Researcher: How does a small protein hold on to a surface where exposed aromatic side chains sit beside an acidic loop, with lysine and arginine nearby? That is the problem at this site on the ADP ribosyltransferase domain-containing protein of Planktothrix phage PaV-LD.

The target sequence, possibly a single domain, is: MLLKLIGDGTHEGMPKNAQEYYDMVTKSGGKITKEEAEGTIKAIEKWGFDSNYVRDVQKAGKSSQAEQYITDYINNSTPYKGELYRGLSIYMENPRDFIKVGQLLDNQGAHASWTSKPKVAEWFADEPDDYRYSVVIKSINNKTGASIRNIAEEWQGGFMGMEEVIVPKNAKHIVRSIKEIKKDVFFVEVEEV

The starting 63-residue minibinder is: MRFFVGYLLIKPKIFKDGSILFKVLNVKDDKILRVHIKEEGDIYTITVYDEDDKVIAEKKFER

Computed backbone of the complex, before any changes:
């Protein structure tokens, strides 16, 4: 194990079902129907199995009802408080030119999955090879990411335990530090701006 | 590609020398294991590494 991190955030207060999501929106002065709340929970459950049905639509510059439901969920939710992590494999010829302090990172046109559990991010970061580098990113100032953890735990699907937070497609992060913790494995701290 | 077996989340990676590494996350206890399978001639070697990359089991099999 290369990282000895323990997450310190909490998912308390986030909705676990359609009724709680409806109540959260209504309490905040927003408006949705109960049918829209149910549809949102279903879209998030499917996202948990395979997020590409939404992310591919977004990358194509298109829209779908599920994409709109998940985007609305993010916008209607109190942002996750705590540290977030994301594991990536990066294909690049010059990794130091791509990842450097002060660089602005974007989500490349689609919502991104982060986790409150460092071990989940470590798992997602593929082992490095001749063509790819392994990166674990830590965000220390999340502003926009919305937790779906309680929905995943209530649903008891195969992605229980991931503690996922969805960060919206328009989120930007600035690189604050970079450390090579093992050959071709990088730990990067970012702040959402 | 990745898949679940019970509470284990598993993905393979194939290296240039043809060996395969399975990275295994147990989502109940947040432990990661690596299982490496390498063929050298007629002998398969399976090596299990713990979270600190320490070998905790190794076994060889002949085809």
């Amino acid at each position: 194990m290369l990282l000895k991190l323990i997450g310190d955030g909490t998912h308390e207060g986030m909705p676990k079902n359609a009724q709680e999501y409806y109540d959260m929106v209504t309490k905040s002065g927003g408006k949705i129907t109960k049918e829209e709340a149910e549809g949102t929970i279903k879209a998030i459950e499917k996202w948990g199995f395979d997020s590409n049905y939404v992310r591919d639509v977004q990358k194509a510059g298109k829209s779908s009802q599920a994409e709109q439901y998940i985007t609305d969920y993010i916008n209607n939710s109190t942002p996750y408080k705590g540290e977030l992590y994301r594991g990536l494999s990066i294909y690049m010829e010059n990794p130091r030119d791509f990842i450097k302090v002060g660089q602005l990172l974007d989500n490349q046109g689609a919502h991104a999955s982060w986790t409150s559990k460092p071990k989940v991010a470590e798992w997602f970061a593929d082992e490095p090879d001749d063509y790819r580098y392994s990166v674990v990113i830590k965000s220390i100032n999340n502003k926009t990411g919305a937790s779906i953890r309680n929905i995943a735990e209530e649903w008891q699907g195969g992605f229980m335990g991931m503690e996922e937070v969805i960060v919206p497609k328009n989120a930007k992060h600035i690189v604050r530090s970079i450390k090579e913790i093992k050959k071709d494995v990088f730990f990067v701290e970012v702040e959402e701006v | 590609m990745r898949f679940f077996v019970g509470y284990l989340l598993i993905k393979p990676k194939i290296f240039k020398d043809g060996s395969i590494l399975f990275k295994v996350l147990n989502v109940k206890d947040d432990k990661i294991l690596r299982v490496h399978i390498k063929e050298e001639g007629d002998i398969y070697t399976i090596t299990v590494y713990d979270e600190d990359d320490k070998v905790i089991a190794e076994k060889k099999f002949e085809r």

Modeller: It needs to cover the nonpolar surface while finding partners for the polar groups it buries. The starting binder lays its strands across the target's helical W123 and F124 and the loop from D126 to D130. All structures and binding outcomes here come from computed complexes and their interface scores, with nothing measured.

Researcher: With the starting binder as the current lead, what does the replacement D30E do?

Modeller: This mutant is far inferior by the score. D30, in the binder's fourth strand, forms a salt bridge with target K117 and rests against K119, whereas the mutant has no reliable placement. Glutamate keeps the charge, so its extra length may be the difficulty.

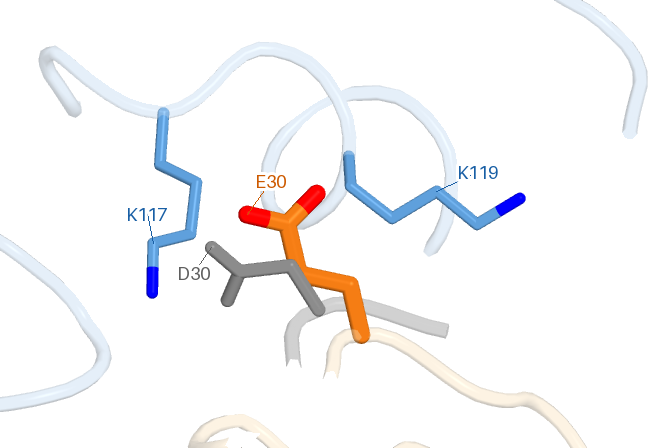
D30E near target K117 and K119, with the old side chain gray, the new one orange and target residues blue. Only one of the repeated predictions is pictured each time, with dashes for its possible hydrogen bonds; the text goes by what most predictions agree on, which may be fewer bonds.

Researcher: What about V27T, in a binder loop?

Modeller: The modelled interaction gets weaker. Valine only grazes target K117, M160 and M162, while threonine sits against G161. A hydroxyl may be poorly suited to these methionine-rich surroundings, though the contacts don't settle the cause.

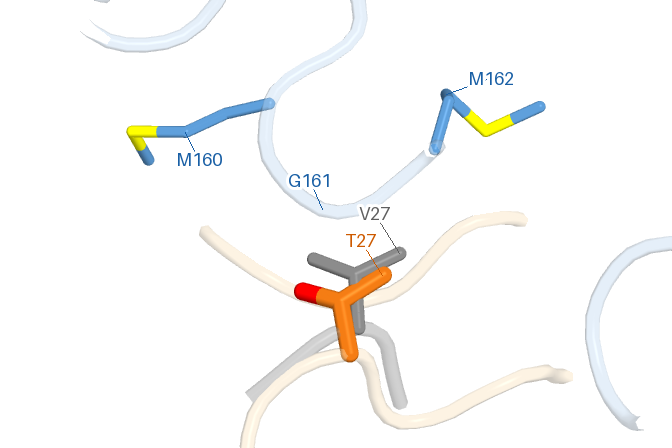
V27T beside target M160, G161 and M162.

Researcher: And K13V, in the binder's second strand?

Modeller: It is less likely to bind, by the model, and its position on the target is uncertain. K13 hydrogen-bonds to the backbone of target E127 and pairs with D129, although it lies near the positive R132. Valine's side chain can make no polar bonds, which probably matters beside this loop.

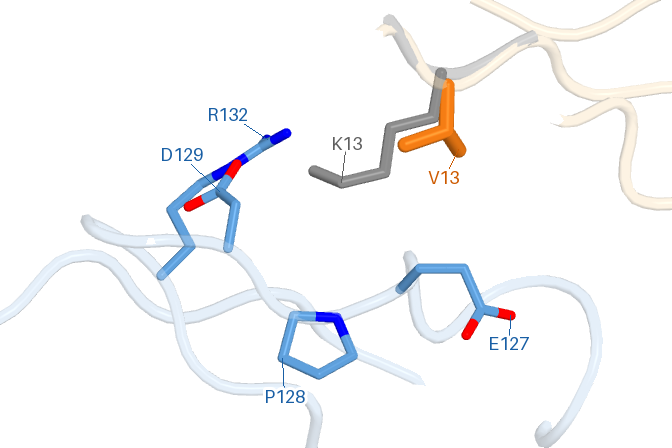
K13V laid onto the earlier pose, with target E127, D129 and R132.

Researcher: Suppose the binder takes K13P together with V27K.

Modeller: The modelled interaction gets much weaker, and no dependable pose emerges. Proline removes lysine's salt bridge to target D129 and can distort a strand. The new lysine at 27 could also be repelled by target K117. Either replacement might be responsible.

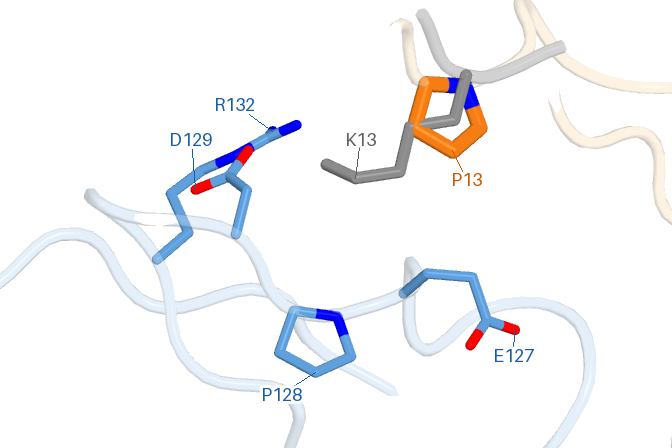
K13P laid onto the earlier pose, with target E127, D129 and R132.

Researcher: How does I10L with D53N fare?

Modeller: By the score it is far inferior, with no trustworthy placement. Binder I10, in the second strand, only brushes target W123, while D53, in a loop, pairs with target K182. Losing that charge is a plausible cause, but leucine could also unsettle the strand.

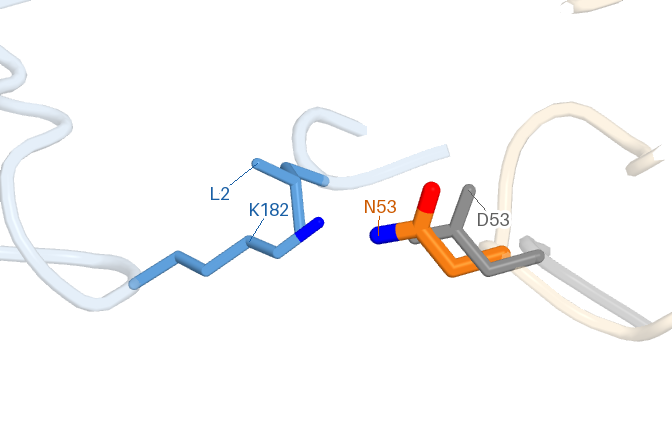
D53N laid onto the earlier pose, with target L2 and K182.

Researcher: What happens with E51D, in that same binder loop?

Modeller: This mutant is superior by the score and becomes the current lead. Aspartate keeps the salt bridge to target K119 but gives up glutamate's backbone bond and packing with target M1. Elsewhere, binder D30 settles against target K117, and binder R34 gains a salt bridge to target E122. The shorter acid may let the neighbouring charges fit together better.

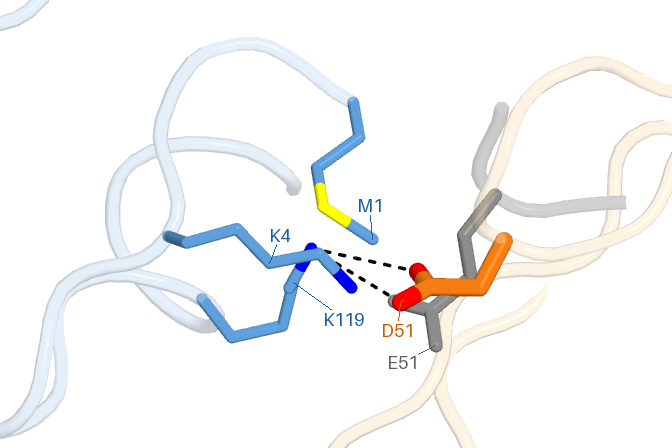
E51D with target M1, K4 and K119.

Researcher: Does K11R, in the second strand, change anything?

Modeller: It makes the binder less likely to bind, by the model. Like lysine, arginine hydrogen-bonds to the backbone of target W123 and F124, but here it merely lies against D126. The salt bridge to that acid passes to binder K13. Perhaps these neighbouring positive side chains compete for it.

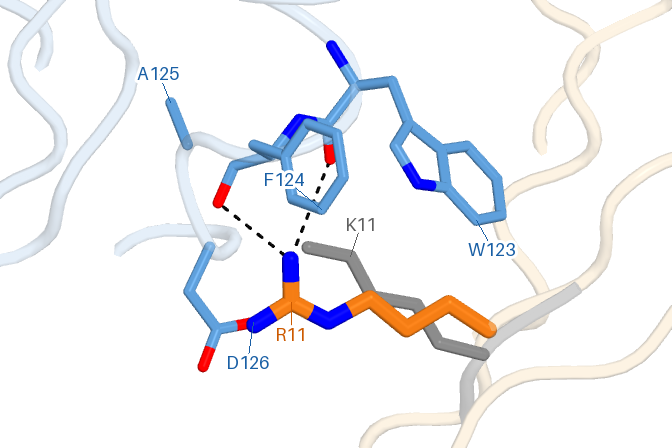
K11R with target W123, F124 and D126.

Researcher: What if K11W is combined with K23M?

Modeller: The modelled interaction becomes far weaker, without a credible pose. Binder K11 pairs with target D126, and K23, in the third strand, with E127. Both also bond to the target backbone around W123. Tryptophan and methionine offer nonpolar surface but no charge, probably leaving those oxygens short of partners.

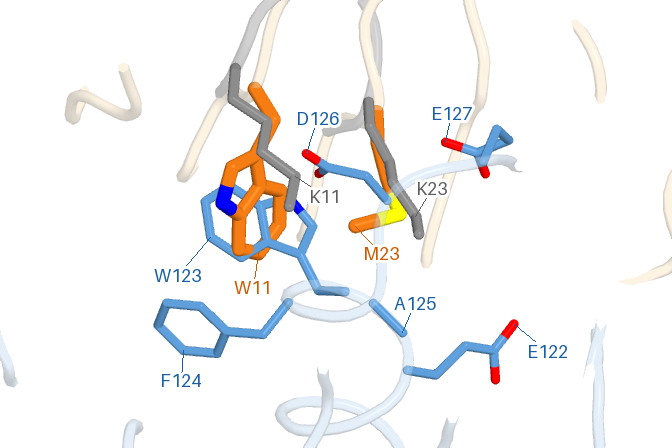
K23M and K11W laid onto the earlier pose, with target E122, W123, D126 and E127.

Researcher: How about F4N in the first strand, with L9Y in the second?

Modeller: The modelled interaction gets stronger, and the current lead now carries both alongside E51D. Y9 keeps leucine's backbone bond to target W123 and its packing on W123 and M162, adding a hydrogen bond to the M160 backbone. N4 makes only faint contact with target G158, where phenylalanine rested. Binder V27 also gains a backbone bond to target K117 and contact with G161. Tyrosine's combination of ring and hydroxyl looks useful, but neither replacement is tested alone.

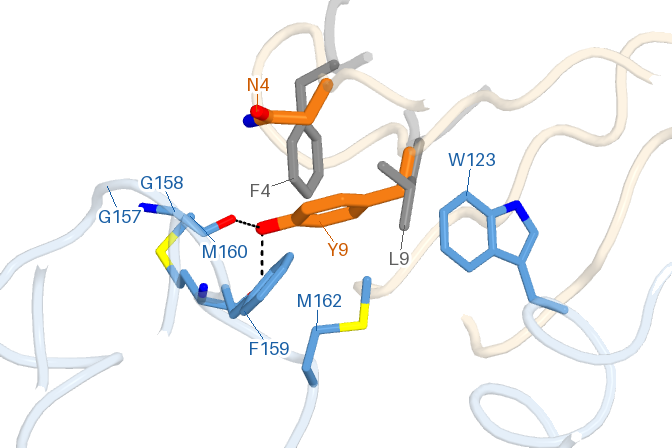
L9Y and F4N with target W123, G158, M160 and M162.

Researcher: What comes of V24I and L25A, in the third strand?

Modeller: That mutant is much less likely to bind, by the model. Binder residue 24 hardly reaches target W123 in either form. L25 nestles against target V120, W123 and M162, whereas alanine touches W123 and F159. Binder Y9 loses its hydrogen bonds to the target, and binder R2 leaves W123. I suspect that removing leucine's bulk shifts the interface, though isoleucine may contribute.

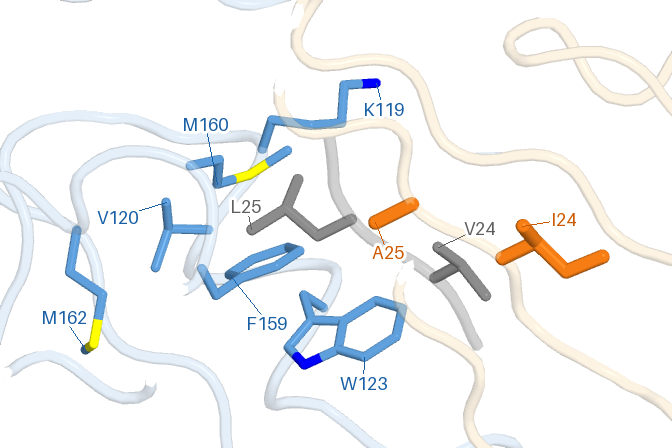
L25A and V24I with target V120, W123, F159 and M162.

Researcher: And K11R paired with K13D?

Modeller: The pair is superior by the score, so both enter the current lead. R11 keeps the bonds to the target's W123 and F124 backbone and the D126 salt bridge, and also lies against F124. D13 trades lysine's salt bridge with target D129 for one with R132, despite sitting near the acidic D126 and E127. Binder I14 and K16 gain backbone bonds to target R132 and D129 respectively, though K16 loses its pairing with D130.

K11R alone scored lower on an earlier lead, so context seems to matter. Aspartate may leave D126 to the arginine while turning repulsion from R132 into attraction.

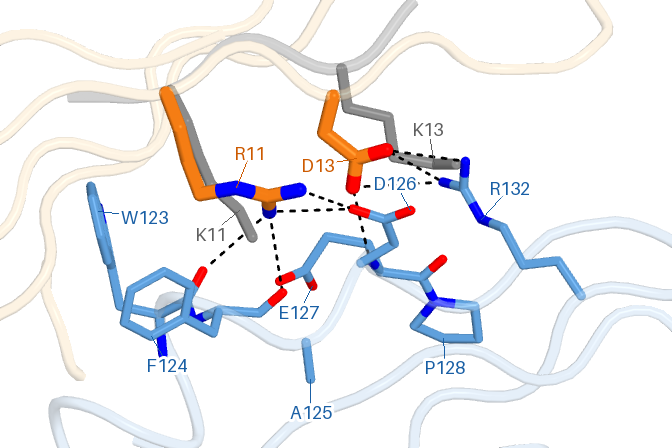
K13D and K11R with target W123, F124, D126, E127 and R132.

Researcher: What does K16R do in its binder loop?

Modeller: The modelled interaction is essentially unchanged, and the current lead keeps lysine. Arginine preserves the backbone bond to target D129 and spreads over D129, D130 and Y131. That extra contact brings no evident predicted benefit.

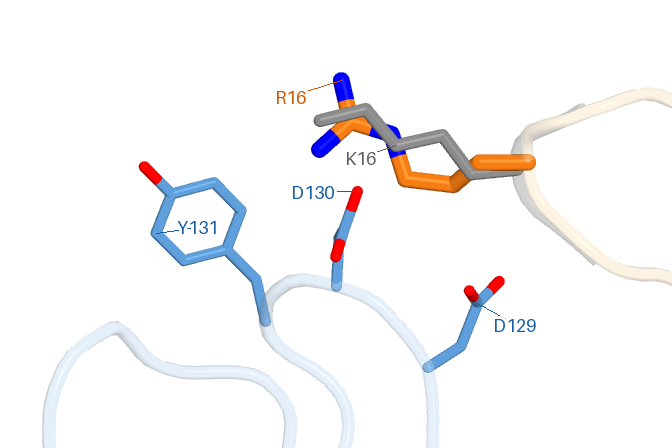
K16R with target D129, D130 and Y131.

Researcher: What about D51W?

Modeller: It is far inferior by the score, and the model cannot place it with confidence. In the current lead, binder D51 pairs with target K119 and has a backbone bond to M1, while sitting near E122. Tryptophan removes the charge and adds a large ring, and either change could disrupt that corner.

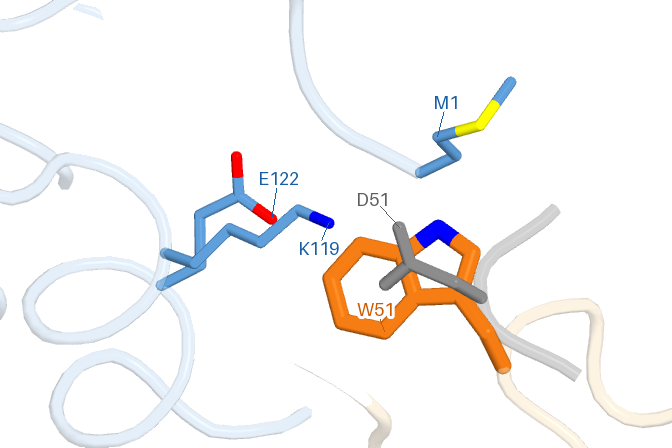
D51W with target M1, K119 and E122.

Researcher: How does the binder respond to R11I with D13K?

Modeller: It becomes far less likely to bind, by the model, and its pose is unresolved. Isoleucine cannot supply arginine's bonds to target D126 and the nearby backbone. Lysine at 13 would again bring a positive charge near target R132. Earlier leads accommodate that lysine, which casts suspicion on isoleucine without isolating it.

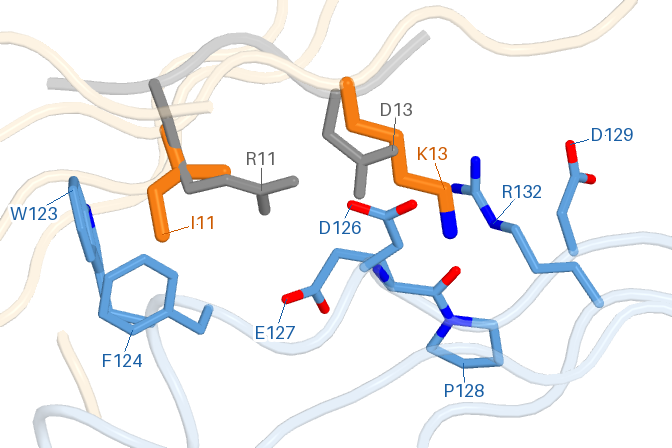
D13K and R11I laid onto the earlier pose, with target W123, F124, D126 and R132.

Researcher: And R11L with L21K?

Modeller: Here the modelled interaction is much weaker, with no convincing placement. Binder L21, in the third strand, leans on target E127, so a lysine might seem a natural partner. However, binder K23 and R34 already pair with that acid, and leucine at 11 gives up the D126 salt bridge. Crowded charges or lost bonds could each explain it.

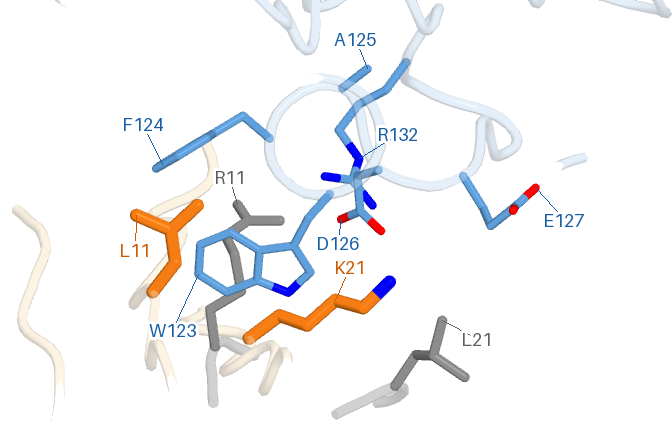
R11L and L21K laid onto the earlier pose, with target W123, D126 and E127.

Researcher: What is the effect of F15Y, in the second strand?

Modeller: It is about level by the score, so phenylalanine stays. Either ring rests on target E127 and D129, and the hydroxyl finds no new bond to the target. Binder D51 loses its backbone bond to target M1, apparently at little cost.

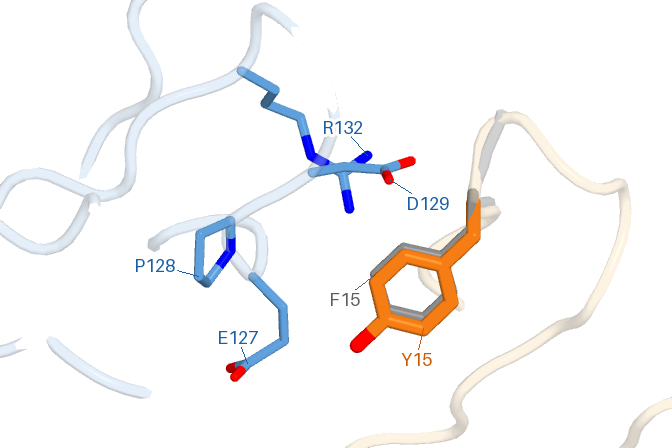
F15Y with target E127, D129 and R132.

Researcher: What about D13E together with D51L?

Modeller: This mutant is much less likely to bind, by the model, and has no well-defined pose. Glutamate lengthens the acid that pairs with target R132, possibly pushing it toward D126 and E127. Leucine cannot form the salt bridge to target K119. Their separate effects are unknown.

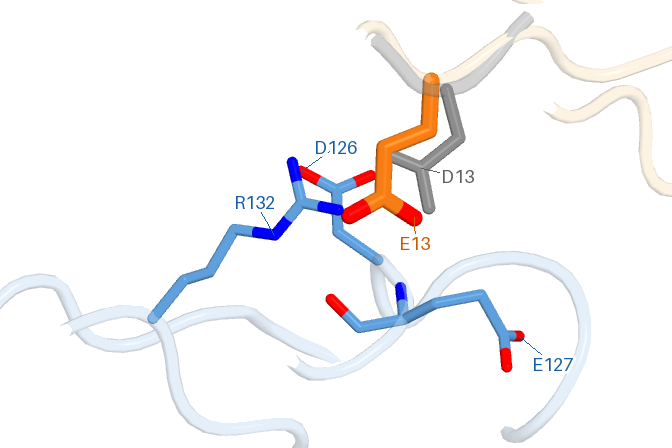
D13E laid onto the earlier pose, with target D126, E127 and R132.

Researcher: Which design comes out best overall?

Modeller: The one carrying F4N, L9Y, K11R, K13D and E51D. It is far superior to the start by the score, and its interface is predicted with confidence.

Its sequence is: MRFNVGYLYIRPDIFKDGSILFKVLNVKDDKILRVHIKEEGDIYTITVYDDDDKVIAEKKFER

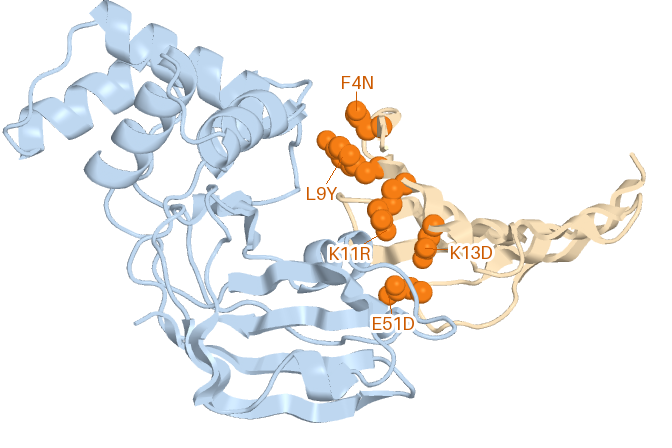
The final complex, with the target pale blue, the binder pale orange and side chains that differ from the start as orange spheres.

Researcher: So what does this target want from a binder?

Modeller: The predictions favor nonpolar cover for target W123 and its neighbours, supplied by binder Y9, L25 and I32, with tyrosine also bonding to the target's M160 backbone. They favor positive side chains at binder 11, 23 and 34, facing target D126, E127 and E122, with 11 and 23 also bonding to the backbone around W123. Around these, they favor aspartates at binder 13, 30, 51 and 53, facing target R132, K117, K119 and K182. Arginine at 11 is favored only in the company of aspartate at 13.

Binder positions 15 and 16 tolerate the similar residues tried. The predictions argue against lengthening the acid at 30, putting threonine at 27 or replacing the interface's charged residues with nonpolar ones. Shrinking L25 also looks risky, although that warning, like several about charge, rests on paired replacements.